Edits to a minibinder against ferrous iron transporter C

The target was ferrous iron transporter C from Rouxiella aceris.

Target sequence: MANPCSLTDVRDQLAFAGVSNARELSHKLQASEPLVQAMLERLVLMQKAEQVQQPVTLSGQCKTCLQGKKCQSVPYYRLRDQSNV

Starting binder: SREIERTVRAFIREFRKYDPELADATEGPLRRLLAENPHATVSLRHLVRFAREGRVEDAINLARALAEDEDLPEPLRELFRANAEAFARRLRQN

The two are predicted to dock like this:
Amino acid sequence: MANPCSLTDVRDQLAFAGVSNARELSHKLQASEPLVQAMLERLVLMQKAEQVQQPVTLSGQCKTCLQGKKCQSVPYYRLRDQSNV
Amino acid sequence: SREIERTVRAFIREFRKYDPELADATEGPLRRLLAENPHATVSLRHLVRFAREGRVEDAINLARALAEDEDLPEPLRELFRANAEAFARRLRQN
Repeated sequence: MANPCSLTDVRDQLAFAGVSNARELSHKLQASEPLVQAMLERLVLMQKAEQVQQPVTLSGQCKTCLQGKKCQSVPYYRLRDQSNV
Repeated sequence: SREIERTVRAFIREFRKYDPELADATEGPLRRLLAENPHATVSLRHLVRFAREGRVEDAINLARALAEDEDLPEPLRELFRANAEAFARRLRQN
């Protein structure tokens, strides 16, 4: 059962996680992963979040690229550092 | 642009299945508003994908989030609000 999910819910969960992706956030929010991905992209467009490099704990090894030519990774996000005046 | 036009046509095709009169009334204003707010085209593509995949609840939730987005002009927010209601009406009938 998927919960309704708002931009604020995603923002708050991302703030708690620090750096996360749509799959992790959707698990925590019990919400649709595609919906959370769309909301993360909206937060980036609003300049409230930014896409970042994969966490260091995800080594440079590419698990989805058996030929070793290119790594495919899911996008990770964090909230932009905002000094609200 | 060509991307905006493609996305608007795809959205209206999907939205017409839910509310044909509103879809027809929406196409022109939506095209103009996206030309003025091209960043919203990305979110509209997500709505099209959700509608095509039968993810009606995801479409409702995204449209409502866009309708509450103060970074979008009020006319565009009104369009997304109407879209969300049309999707919700269809879900209630099923």

All structures and changes in binding described here were computed, and none was measured.

Mutant 1. A40L/F50Q/R55E greatly decreased predicted affinity relative to the starting design, and no reliable complex was modelled. In binder helix 3, F50 had rested against target P34 and L35, while A40 had only grazed target R42; R55, in the following loop, had grazed target S32 and P34. A polar glutamine may have suited the proline and leucine poorly, but the edits were not separated.

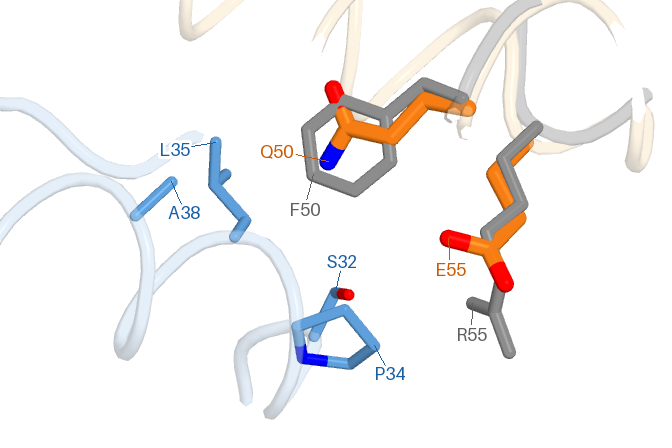
F50Q and R55E laid onto the earlier pose near target S32, P34, L35 and A38, with old side chains gray, new ones orange and target residues blue. Throughout, dashed lines are the polar contacts of just the one model drawn; the text counts only contacts that most of the models share.

Mutant 2. With H46N/A51R, predicted affinity was essentially unchanged, and the starting design was kept. Both positions lay in binder helix 3. Asparagine preserved the histidine's contact with target A38 and its hydrogen bond to target E41, as might be expected of another hydrogen bond donor. Neither residue at position 51 engaged the target consistently. New contacts elsewhere, including a salt bridge from binder D71 to target K48, brought no net gain.

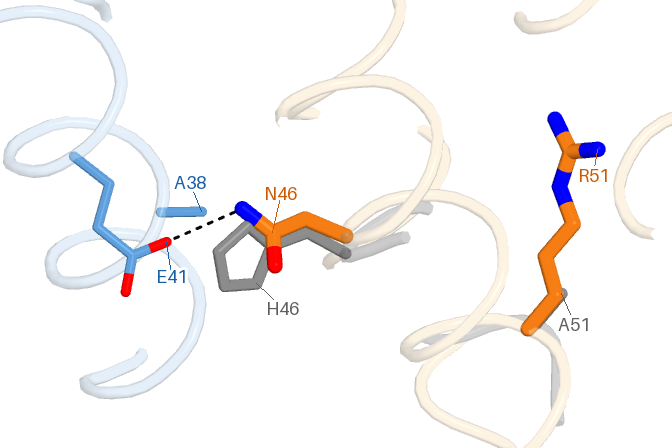
H46N and A51R, with target A38 and E41.

Mutant 3. H46D/F50L decreased predicted affinity. Binder D46 still met target A38 but replaced the hydrogen bond to target E41 with a close approach of negative charges. The smaller L50 kept target P34 and lost L35, and binder H39 lost its hydrogen bond to target R42. Charge repulsion and reduced nonpolar contact were both plausible causes.

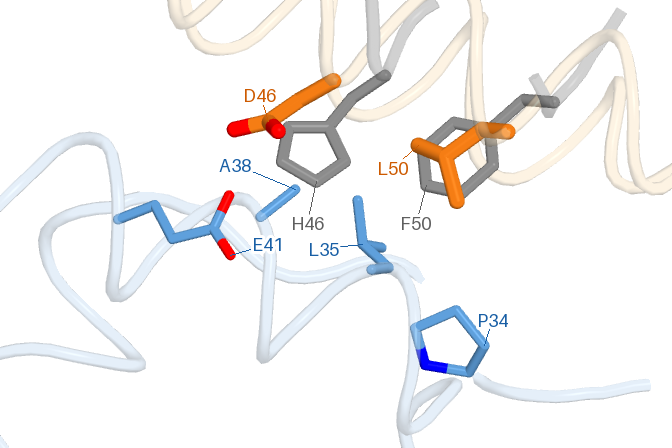
H46D and F50L, with target P34, L35, A38 and E41.

Mutant 4. L62A alone caused a large decrease in predicted affinity. The leucine, in binder helix 4, had lain against target A38; with alanine, no dependable binding arrangement emerged. Shortening the side chain probably left a hollow in the interface or weakened the packing of the binder's own helices.

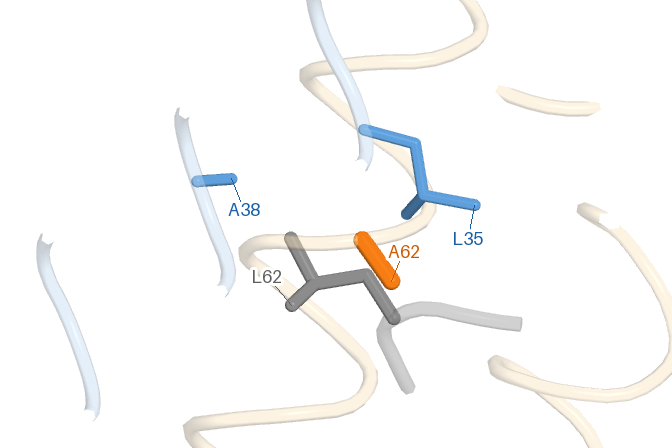
L62A, with target L35 and A38.

Mutant 5. For H46N/F50Y, predicted affinity fell sharply, and the binder could not be placed with confidence. Because H46N had been tolerated in mutant 2, suspicion fell on the tyrosine, although it was not tested alone. Its hydroxyl may have been hard to accommodate where binder F50 had met the nonpolar target residues P34 and L35.

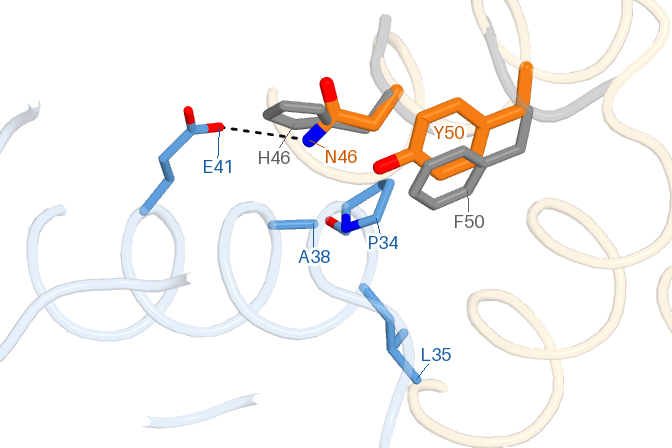
F50Y and H46N, with target P34, L35, A38 and E41.

Mutant 6. The edit L66D decreased predicted affinity. The leucine in binder helix 4 had only brushed target R42, whereas the aspartate formed a salt bridge with it. That arginine also gained a hydrogen bond from binder S43 and lost the one from binder H39. The new charge pair may not have repaid the cost of putting a carboxylate in place of a hydrophobic side chain.

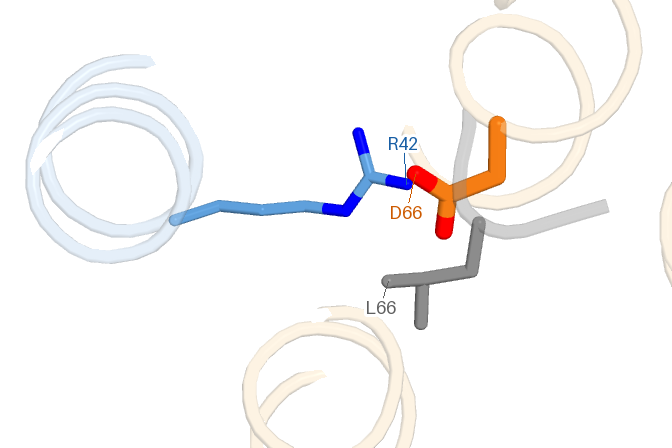
L66D, with target R42.

Mutant 7. The edit S43D increased predicted affinity, and this mutant became the best design so far. The serine in binder helix 3 had made marginal contact with target R42; aspartate formed a salt bridge with it. The arginine, already paired with binder D69, thus seemed to favor a further acidic partner. Unlike L66D, this edit supplied the charge without sacrificing a hydrophobic residue.

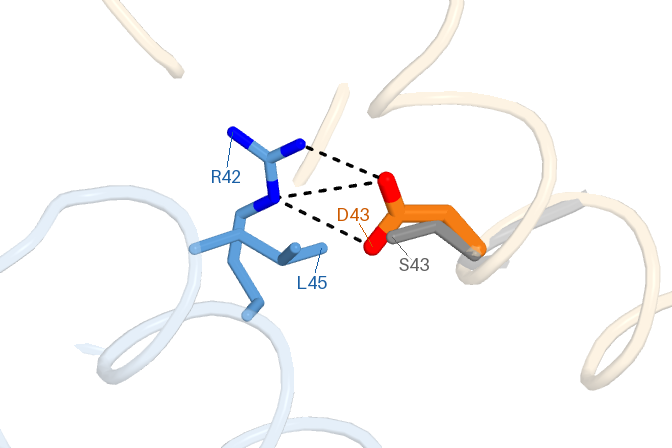
S43D, with target R42 and L45.

Mutant 8. D43H/L66F/D71S decreased predicted affinity severely relative to mutant 7, leaving no credible model of the complex. Histidine removed the carboxylate through which binder D43 had paired with target R42. Binder L66 and the loop residue D71 had been only lightly in contact with target R42 and M46, respectively. Loss of the salt bridge was a likely contributor, though the bulkier F66 could also have interfered.

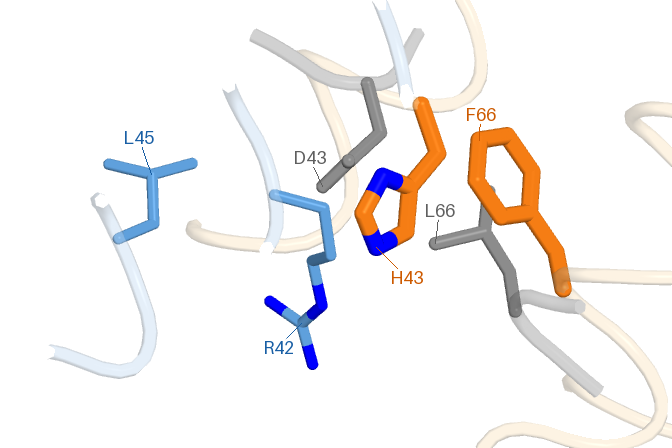
D43H and L66F, with target R42 and L45.

Mutant 9. D43E produced a large drop in predicted affinity. Glutamate still lay against target R42 but no longer formed the salt bridge, and binder D58 lost contact with target L35. Since the charge was unchanged, the extra methylene probably put the carboxylate out of position. Side chain length appeared to matter as well as charge.

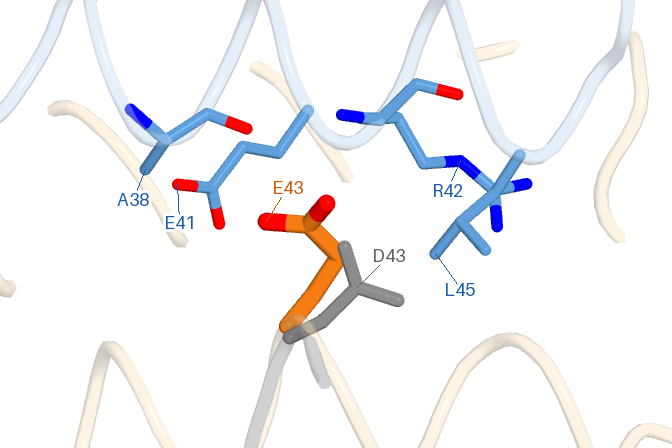
D43E, with target A38, E41, R42 and L45.

Mutant 10. Predicted affinity decreased with R55K/D71S, both edits in binder loops. In the best design so far, R55 rested on target P34, which lysine scarcely reached. At position 71, a faint contact with target M46 gave way to an equally faint one with target R42. The flat guanidinium group may have covered the proline better than lysine could, but the lost negative charge at 71 might also have counted.

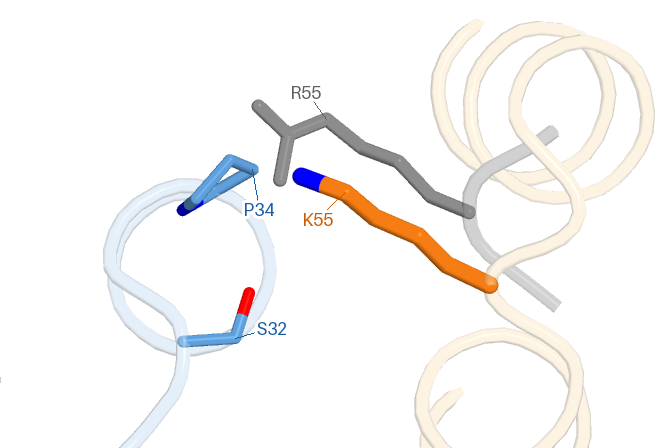
R55K, with target S32 and P34.

Mutant 11. H46N/A65I lowered predicted affinity. Binder N46 again maintained the contacts with target A38 and E41. In helix 4, A65 had only skimmed target L7 and M39, and isoleucine made firmer contact with M39, while binder D69 lost its contact with target M46. These changes did not clearly explain the decrease, and neither edit could be singled out.

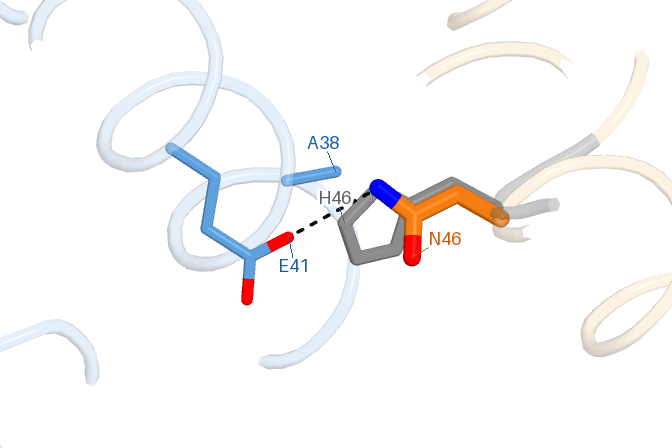
H46N, with target A38 and E41.

Mutant 12. H39D/L62F/A65I raised predicted affinity and replaced mutant 7 as the best design so far. Binder F62 extended the leucine's contact with target A38 to L35 and M39, and I65 now met both target L7 and M39. In helix 3, D39 stayed against target L45 but lacked the histidine's hydrogen bond to target R42. Binder F50 and D58 both lost contact with target L35. Fuller coverage of the nonpolar surface by helix 4 probably helped, consistent with the cost of L62A. No edit could be credited alone, however, and A65I had accompanied a decrease in mutant 11.

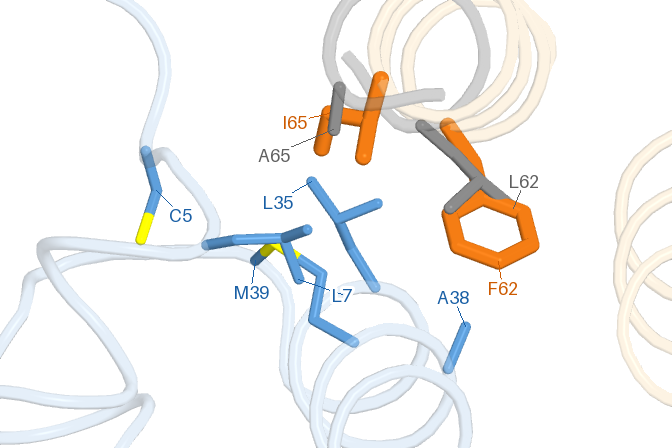
L62F and A65I, with target C5, L7, L35, A38 and M39.

Mutant 13. With F50L/D58Y/I65V, predicted affinity decreased greatly relative to mutant 12, and the binder shifted on the target. Binder L50 gave up target P34 and A38 and merely grazed E41. In helix 4, Y58 exchanged the aspartate's hydrogen bond to target S32 for contacts with P34 and Q37, while V65 left target L7 and lay against A38, M39 and R42. Binder D39, H46 and R55 also lost contacts. Shrinking two nonpolar residues while enlarging a polar one probably disrupted the fit between the surfaces.

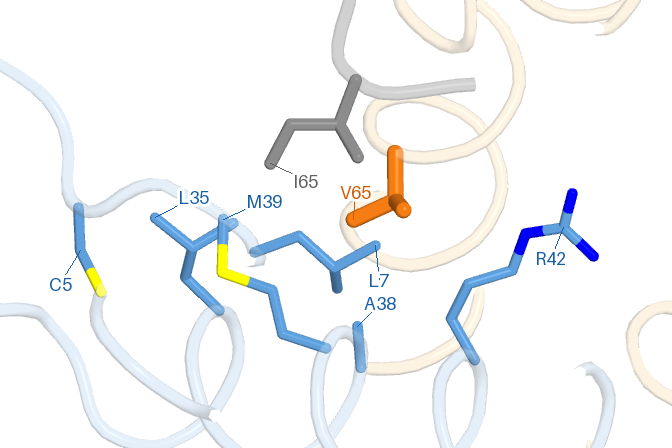
I65V, with target C5, L7, L35, A38, M39 and R42.

Mutant 14. An increase in predicted affinity followed L30F/A51M, and both edits were carried forward. Neither position 30, in binder helix 2, nor position 51, in helix 3, made persistent contact with the target before or after. Contacts therefore did not explain the gain. The larger nonpolar side chains may have improved packing within the binder.

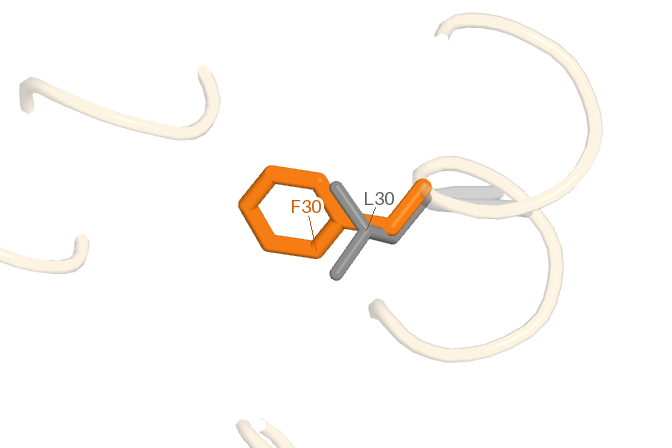
L30F, with no target residue near enough to be drawn.

Mutant 15. D43W strongly decreased predicted affinity relative to mutant 14, and no trustworthy complex was obtained. Tryptophan could not reproduce the salt bridge between binder D43 and target R42. Because the uncharged serine had been compatible with a modelled complex, the bulk of the indole probably added to the damage.

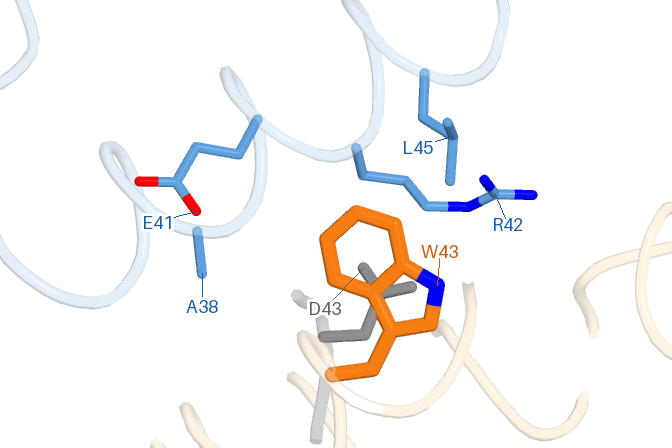
D43W, with target A38, E41, R42 and L45.

Mutant 16. D39T left predicted affinity about where it was, so aspartate was retained. Threonine at this helix 3 position of the binder lay against target L45, just as aspartate and histidine had. The negative charge thus seemed dispensable, suggesting that it was not the source of the gain in mutant 12.

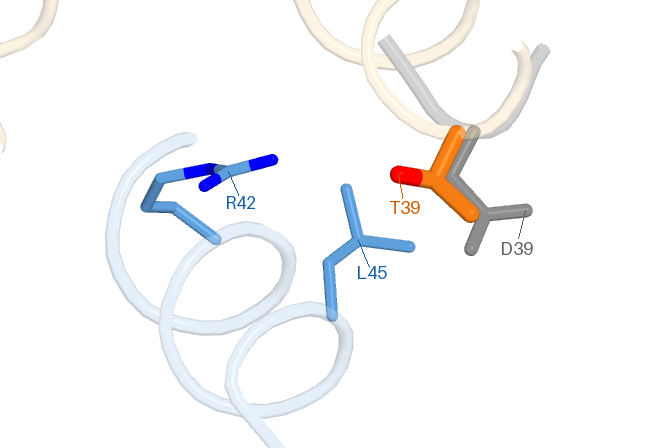
D39T, with target R42 and L45.

Mutant 17. For D43R/D58G/N61W, the decrease in predicted affinity was large, and the binder's placement became uncertain. Binder R43 put a positive charge where aspartate had paired with target R42. In helix 4, glycine removed the side chain that had hydrogen bonded to target S32, and tryptophan added bulk where N61 had met target L35. Repulsion, a loosened helix or crowding could each have been responsible.

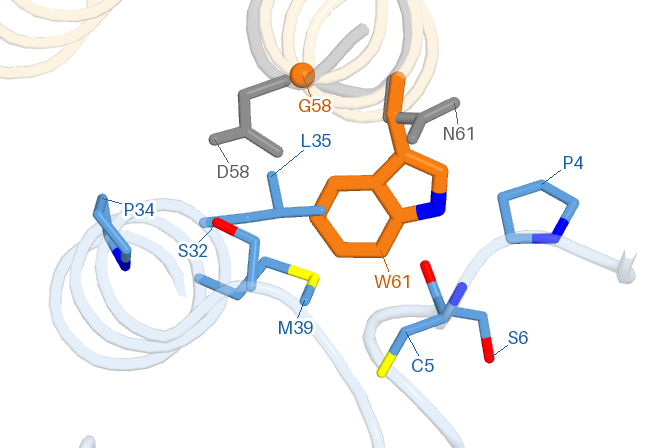
N61W and D58G laid onto the earlier pose, with target P4, C5, S6, S32, P34, L35 and M39.

The best design overall was mutant 14, which carried L30F/H39D/S43D/A51M/L62F/A65I. Its predicted affinity was far higher than that of the starting design, and its interface was modelled with confidence.

Final binder: SREIERTVRAFIREFRKYDPELADATEGPFRRLLAENPDATVDLRHLVRFMREGRVEDAINFARILAEDEDLPEPLRELFRANAEAFARRLRQN

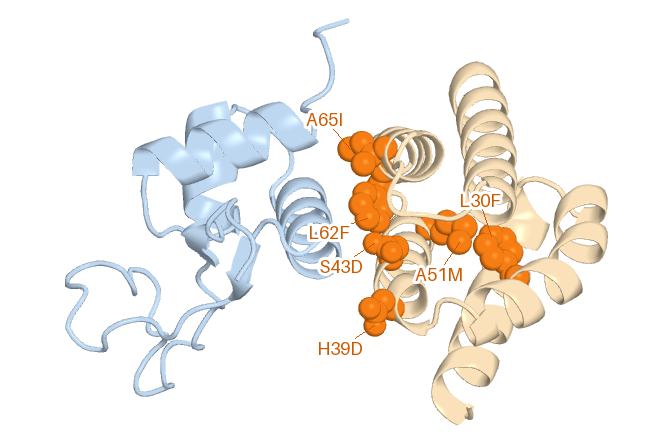
The final complex, with the target pale blue, the binder pale orange and side chains that differ from the start shown as orange spheres.

The predictions favored a binder that covered the target's nonpolar surface with helices 3 and 4 and offered well-placed acidic groups to target R42. Binder position 62 called for a large hydrophobic side chain, with phenylalanine spanning target L35, A38 and M39; alongside it, I65 met target L7 and M39. Binder F50 and R55 covered target P34, and every mutant that replaced either lost predicted affinity, though always with other edits present. Target R42 was best served by aspartate at binder position 43, together with D69. Position 46 appeared to suit a hydrogen bond donor toward target E41. Binder D58 hydrogen bonded to target S32, N61 met target L35, and V42 and the more tolerant position 39 lay against target L45.

The clearest changes to avoid, each predicted to be harmful on its own, were alanine at binder position 62, glutamate or tryptophan at 43, and aspartate at 66. Combined edits also argued against histidine or arginine at 43, an acidic residue facing target E41, and smaller or more polar residues at 50.